Student: The target is a tetrapyrrole biosynthesis glutamyl-tRNA reductase dimerisation domain-containing protein from the TACK group.

Target sequence: MLIIQCISVQQTLLKEIEESRTWIDREKEETTYKRDLQKRIELINWVLENMKNPDIQPCPLIESKMNEIIDKINQTDSILKADKLHSELRILDWILYQVCINEK

Starting antibody Fv: VH: EVKLVESGGGLVKPGGSLKLSCAASGFTLKFYAMSWVRQTPEKRLEWVVSINTDGSAKYLDSVKGRFTVSRDNARNILYLQMTSLRSEDTAMYFCARLYISGNGGYIAMDVWGAGTSVTVSS VL: DVLMTQTPLSLPVSLGDQASISCRSSQTLEDSNGNNFLDWFLQKPGQSPKLLIYKASSLYSGVPDRFSGSGSGTDFTLKISRVEAEDLGVYYCFQSLQDQFTFGGGTKLEIK

This is the structural model for those sequences.
């Protein structure tokens, strides 16, 4: 059961990377949209890399990263930086839902 | 799909109490600031309360001491406990997701529920 | 409390028209870093408000680029370059710089 769910989650994450790359290739200019897609690929790859280690529990890993981002948001006085950090938070929350929704 | 669903509204007499619920799905409530906003019968929008990720809250002055915001992160539900209700509290109550800047300002109420109706009448 | 005054109260248009809505605040909405804490929402009949623009001029994700926001300090404008049927409803401005957050009274965009 866990092995089957892990494979399905990995396939979902890899599909999101390929879709994001397709949209990046279509976007000719450096835009906020393109930046957010690049960050999405980065964060998904970070999760996939850590999931290669069977001793790492991915849900606590992702939650810990999200808490670090919240701390950075609370410490910055830059709205531009806060917007970027909130984008990362939303990406990680999406990943958390893919990886962890069925761990109840 | 990111979604907010409010419930617990109804008809109540002045001086009464109600507890509103806001169920979040598609996102993890504990990582976001949240607000309650109400809309009067005259269609005026009024911010009521915001709660930060650390549980600290800011209230509209007219509801301080009567309303308490809280959340149950395990169930992914935001609450608004209302007491000592008055006729001017009659409104449609919305919950909304938002982000906080580090300087105490708020950035964007980007997801709203459909609202729950509260009527305070004799 | 910050008074938020929207004009006009009602704005009748034909589809395809340009529309312009004003929001004025009784206190500055600009912080010491130059950021303006002014948001614009659209509420269609029977629906909850939806975010269009935040920080005066930043377009929220998924909002068509025919919407634009401008202004600073106490005087803000929302523009729609070419009104479509889906744009009809009540527009609200909102400030979140001063402690008691406040909405404007709304501007109804409707067909002539």

Tutor: All structures and binding effects here are computed predictions, not measurements.

Student: Numbering each chain sequentially, with H: for heavy, L: for light and no prefix for the target, what does H:G26W + H:F31S do?

Tutor: It is predicted to impair binding severely. H:G26 only grazes Y97, while H:F31 rests against E63, M66 and I70, and the new design has no reliable placement. Serine probably leaves that patch uncovered, though the bulky tryptophan may share the blame.

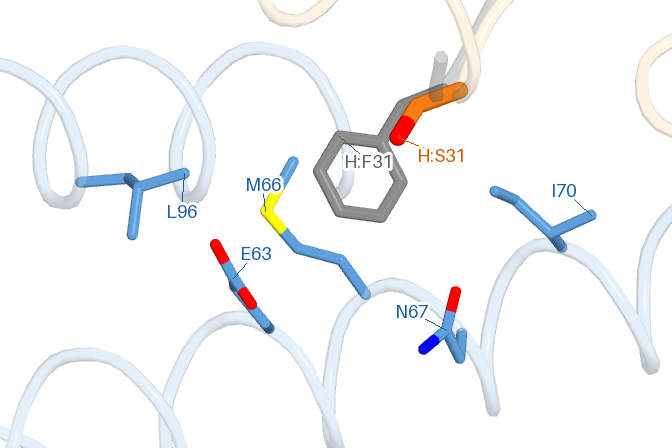
H:F31S overlaid on the template's pose near E63, M66 and I70, with the old side chain gray, the new one orange and target residues blue. Only one of the repeated predictions is pictured each time, with dashes for its possible hydrogen bonds; the description keeps to bonds found in a majority of the models.

Student: What about H:Y32V + L:N33D?

Tutor: The modelled interaction gets much weaker. In the template, H:Y32 touches and hydrogen-bonds to D93, and L:N33 bonds to the D77 backbone. The new pose is uncertain, but valine lacks the hydroxyl, and aspartate would put negative charge beside an acidic residue.

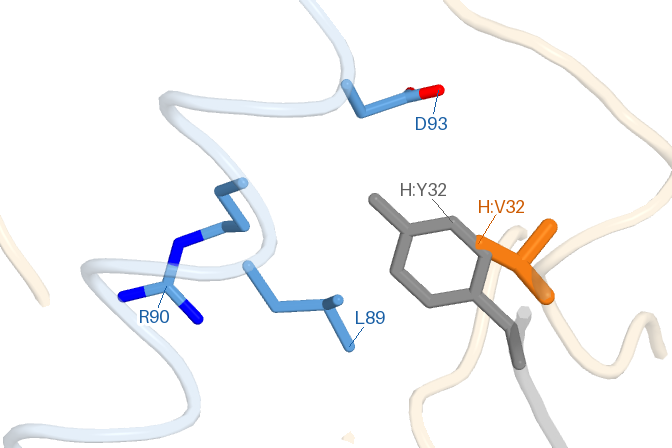
H:Y32V with L89, R90 and D93.

Student: And H:G26F + H:F31M?

Tutor: This is expected to hurt badly, and no clear binding mode emerges. Methionine is hydrophobic but may not replace a flat ring against M66 and I70. The loop might also need its flexible glycine near Y97.

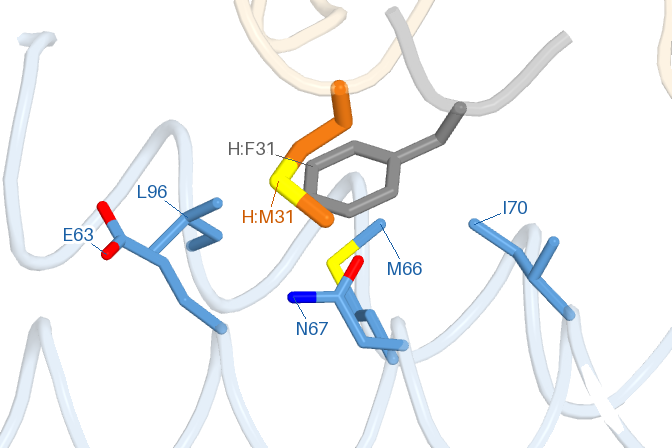
H:F31M with E63, M66 and I70.

Student: How does H:F31L fare alone?

Tutor: Predicted binding falls sharply, with no dependable pose. Here the substitution is isolated, so hydrophobicity alone seems insufficient: the E63, M66 and I70 patch apparently needs phenylalanine's size or shape.

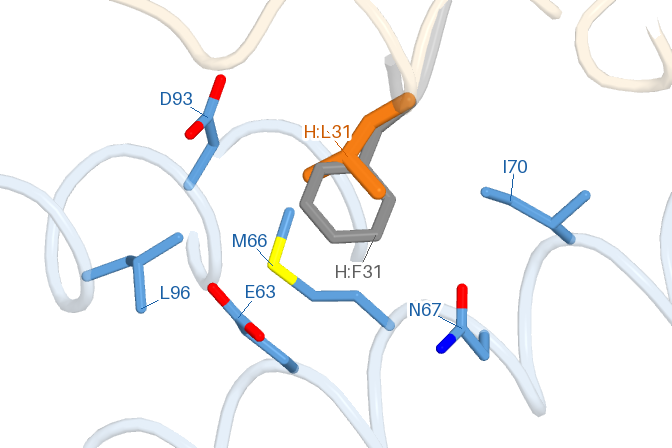
H:F31L overlaid on the template's pose near E63, M66 and I70.

Student: What happens with H:Y99E + L:N33D?

Tutor: The pair is predicted to impair binding greatly. H:Y99, in CDR-H3, lies against H86 and R90 and hydrogen-bonds to R90. Glutamate could in principle pair with arginine, but it gives up the ring, and L:D33 again brings charge near D77. With the pose unresolved, either could be responsible.

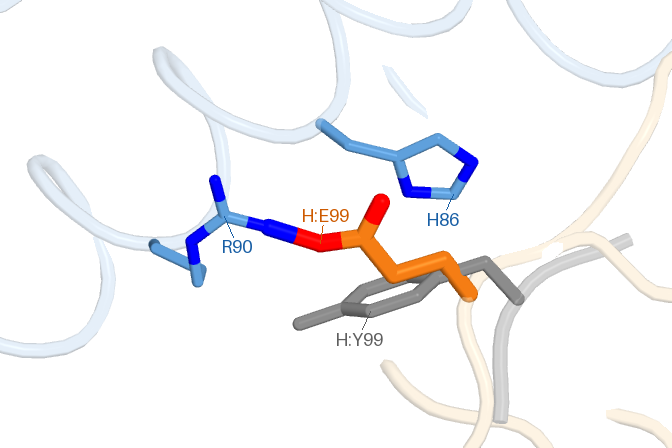
H:Y99E with H86 and R90.

Student: What about H:F31Q + L:Y54L?

Tutor: The modelled interaction becomes far weaker and its geometry uncertain. Polar glutamine is probably a poor cover for M66 and I70. The framework residue L:Y54 only brushes D83, so the effect of replacing it is unclear.

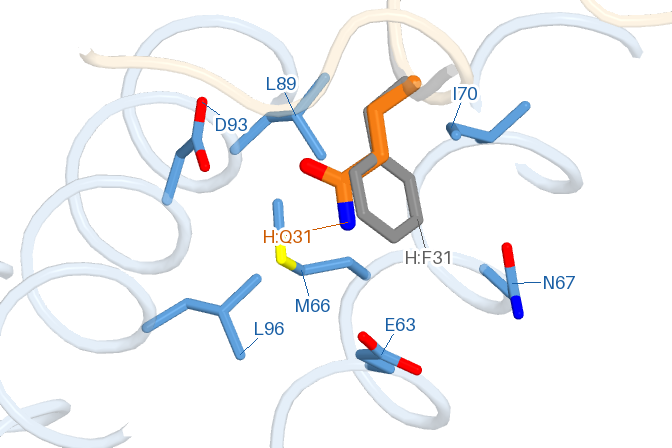
H:F31Q overlaid on the template's pose near E63, M66 and I70.

Student: And H:I107T + L:F37G?

Tutor: Together they are expected to hurt considerably. L:F37 sits against I79, and H:I107 lightly touches I79, A82 and D83. No trustworthy pose remains, perhaps because both substitutions strip hydrophobic surface from around I79.

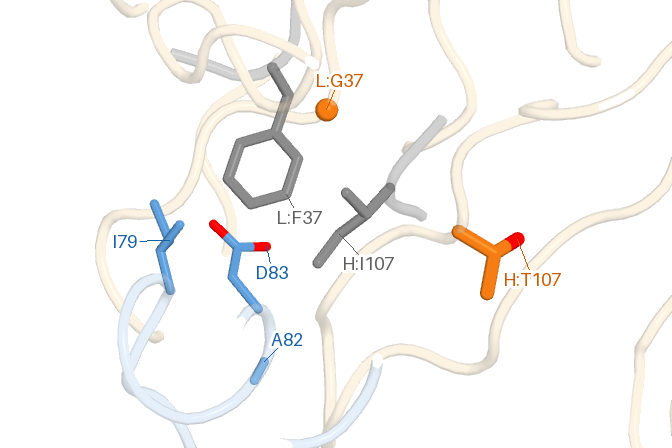
H:I107T + L:F37G with I79, A82 and D83.

Student: What does H:S101G + L:F37Y give?

Tutor: Predicted binding is essentially unchanged, so the template stays. H:S101 skims I73 and I79, and L:F37 contacts I79, but neither replacement touches the target consistently. L:N33 loses its bond to D77 and L:N35 its contact with I79, while L:Y54 settles against D83 with a hydrogen bond. These changes may cancel out.

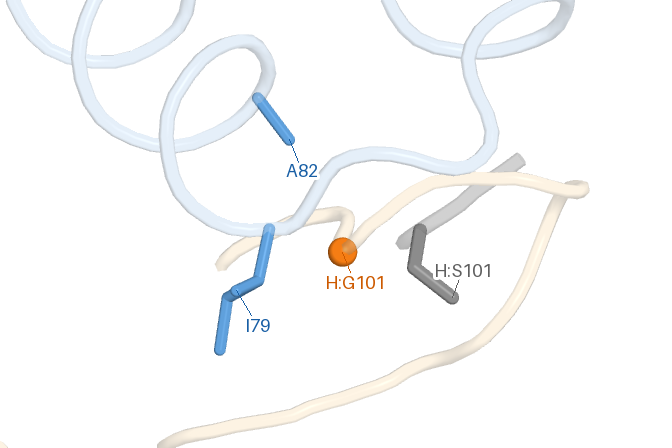
H:S101G with I79 and A82.

Student: How about L:N35V + L:Y54E?

Tutor: The modelled interaction gets weaker, with no convincing placement. L:N35 lies against I79, where valine might seem suitable, but glutamate at L:54 could be repelled by D83. Their effects cannot be separated.

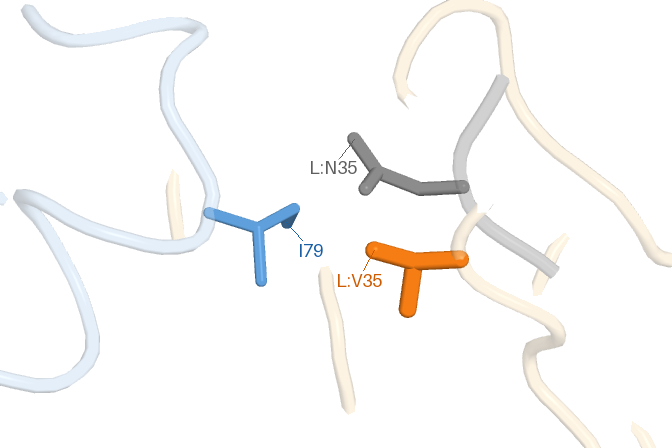
L:N35V with I79.

Student: And H:F31L + L:F37R?

Tutor: This is predicted to impair binding heavily and leaves the pose undefined. Losing the ring against M66 and I70 is already costly alone, so we learn little about putting a charged arginine beside I79.

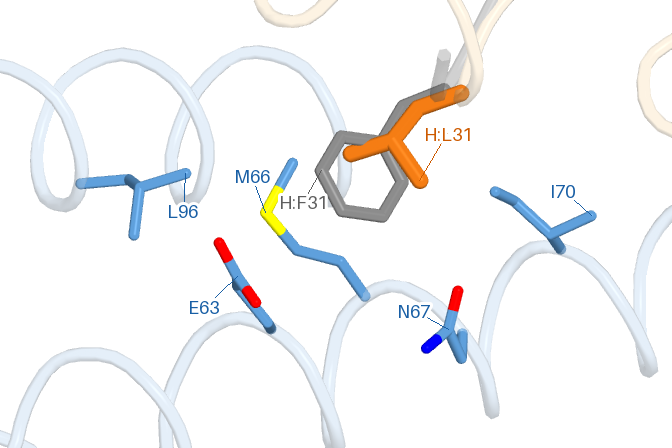
H:F31L overlaid on the template's pose near E63, M66 and I70.

Student: What of H:Y99V + L:N35D?

Tutor: It is expected to hurt. Valine can neither reproduce tyrosine's broad contact with H86 and R90 nor hydrogen-bond to R90. Aspartate adds charge beside I79, but without a reliable pose its role is unknown.

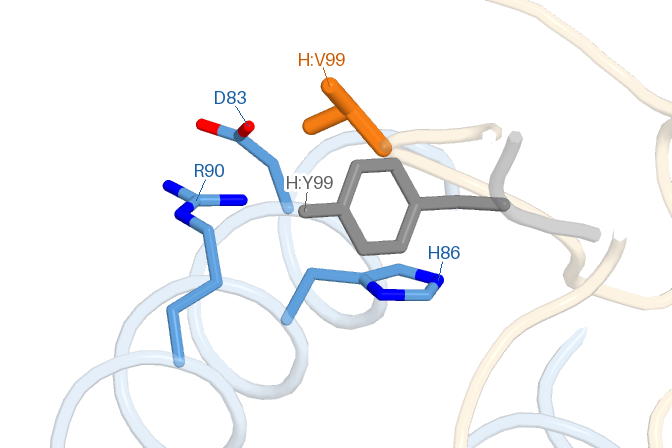
H:Y99V with D83, H86 and R90.

Student: What does L:N35E do alone?

Tutor: It is predicted to improve binding, and this design becomes the template. Glutamate lies against I79 just as asparagine does, and H:F31 loses its contact with E63. These contacts do not explain the gain.

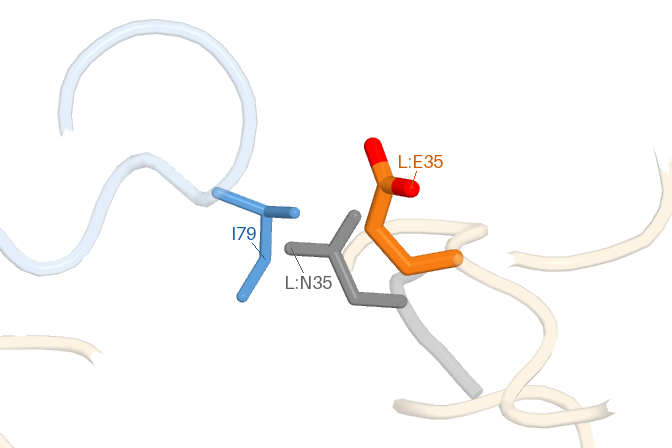
L:N35E with I79.

Student: On that template, what about H:T28P + H:G102D?

Tutor: The modelled interaction weakens drastically, and the placement becomes unreliable. H:T28 hydrogen-bonds to D93 through both backbone and side chain, whereas proline has no amide hydrogen or hydroxyl to offer. H:G102 sits close to I73 and T76, where aspartate may not fit.

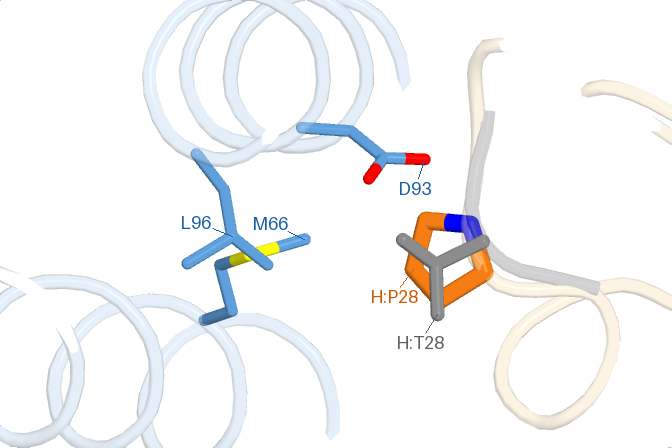
H:T28P overlaid on the template's pose near M66, D93 and L96.

Student: And H:S101N + L:F37Y?

Tutor: This pair is expected to help, and both carry forward into the template. H:S101 only brushes I73 and A82, but asparagine reaches D77 and hydrogen-bonds to its backbone. L:F37 has no consistent contact in the outgoing template, while tyrosine rests on I79. H:F31 also regains E63. L:F37Y appears in the earlier neutral design too, so asparagine or the L:E35 background may make the difference.

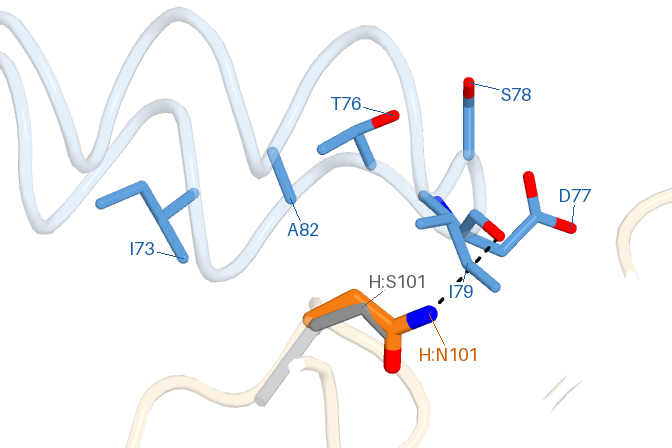
H:S101N with I73, D77, I79 and A82.

Student: What happens with H:Y99V + L:E35N?

Tutor: Predicted binding drops steeply. H:V99 keeps the contact with H86 but loses R90. In this template, L:E35 lies against S78 and I79 and hydrogen-bonds to S78 and the backbone of I79 and L80, while asparagine retains only the I79 contact. H:N101 also lets go of D77, and H:I107 of A82. Glutamate's reach and charge may suit the backbone amides at the start of this helix, though both substitutions could contribute to the loss.

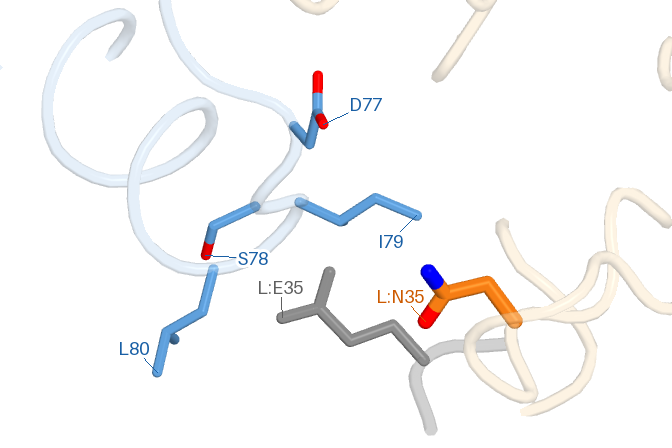
L:E35N with S78, I79 and L80.

Student: And H:Y32W + H:I100V?

Tutor: The modelled interaction gets stronger, and both join the template. H:Y32 touches and bonds to D93; tryptophan keeps a hydrogen bond there and spreads across H86, L89 and R90. H:V100 preserves isoleucine's backbone bond to H86. H:Y99 no longer rests against R90, and H:N101 loses its bond to the D77 backbone. The larger ring plausibly drives the gain, but no design isolates it.

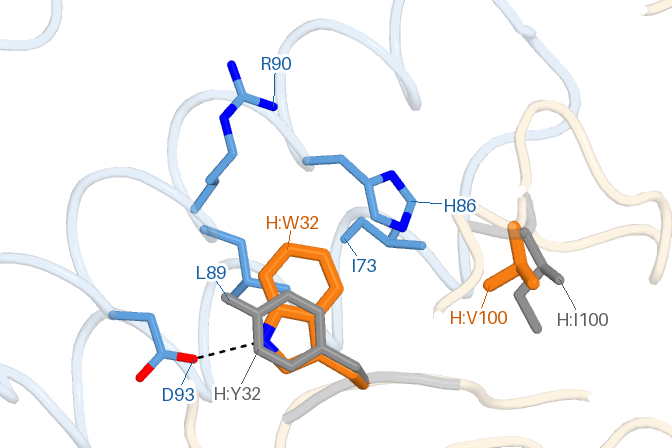
H:Y32W + H:I100V with H86, L89, R90 and D93.

Student: Which design is best overall?

Tutor: That last one, carrying H:Y32W + H:I100V + H:S101N + L:N35E + L:F37Y. It is predicted to bind far better than the starting antibody, with a confidently modelled interface.

Final sequence: VH: EVKLVESGGGLVKPGGSLKLSCAASGFTLKFWAMSWVRQTPEKRLEWVVSINTDGSAKYLDSVKGRFTVSRDNARNILYLQMTSLRSEDTAMYFCARLYVNGNGGYIAMDVWGAGTSVTVSS VL: DVLMTQTPLSLPVSLGDQASISCRSSQTLEDSNGENYLDWFLQKPGQSPKLLIYKASSLYSGVPDRFSGSGSGTDFTLKISRVEAEDLGVYYCFQSLQDQFTFGGGTKLEIK

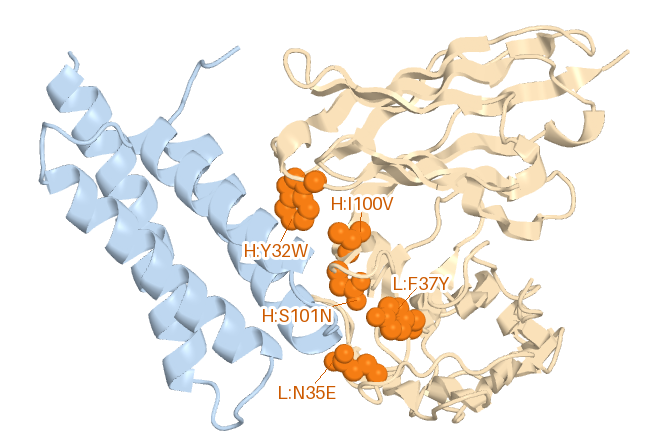
The final complex, with the target pale blue, the binder pale orange and side chains that differ from the start as orange spheres.

Student: So what does this target want from a binder?

Tutor: The predictions favor aromatic rings against its helices: phenylalanine at H:31 over M66 and I70, tryptophan at H:32 across H86, L89 and R90, and tyrosine at H:99 against H86, bonding to R90. Its acidic residues take hydrogen bonds or positive charges: H:T28 and H:W32 bond to D93, L:N33 to D77 and L:Y54 to D83, while H:K30 and L:K55 form salt bridges with E63 and D83.

Around I79, they favor nonpolar cover from H:I107 and L:Y37, with glutamate at L:35 reaching the backbone of I79 and L80. Glycines at H:26 and H:102 bond through their backbones, the former to Y97 and the latter to I73 and T76.

They argue against replacing H:F31, even with leucine. More tentatively, since the evidence comes from paired substitutions, avoid shrinking the rings at H:32, H:99 and L:37, putting proline at H:28, enlarging those glycines, or placing acids beside D77 and D83.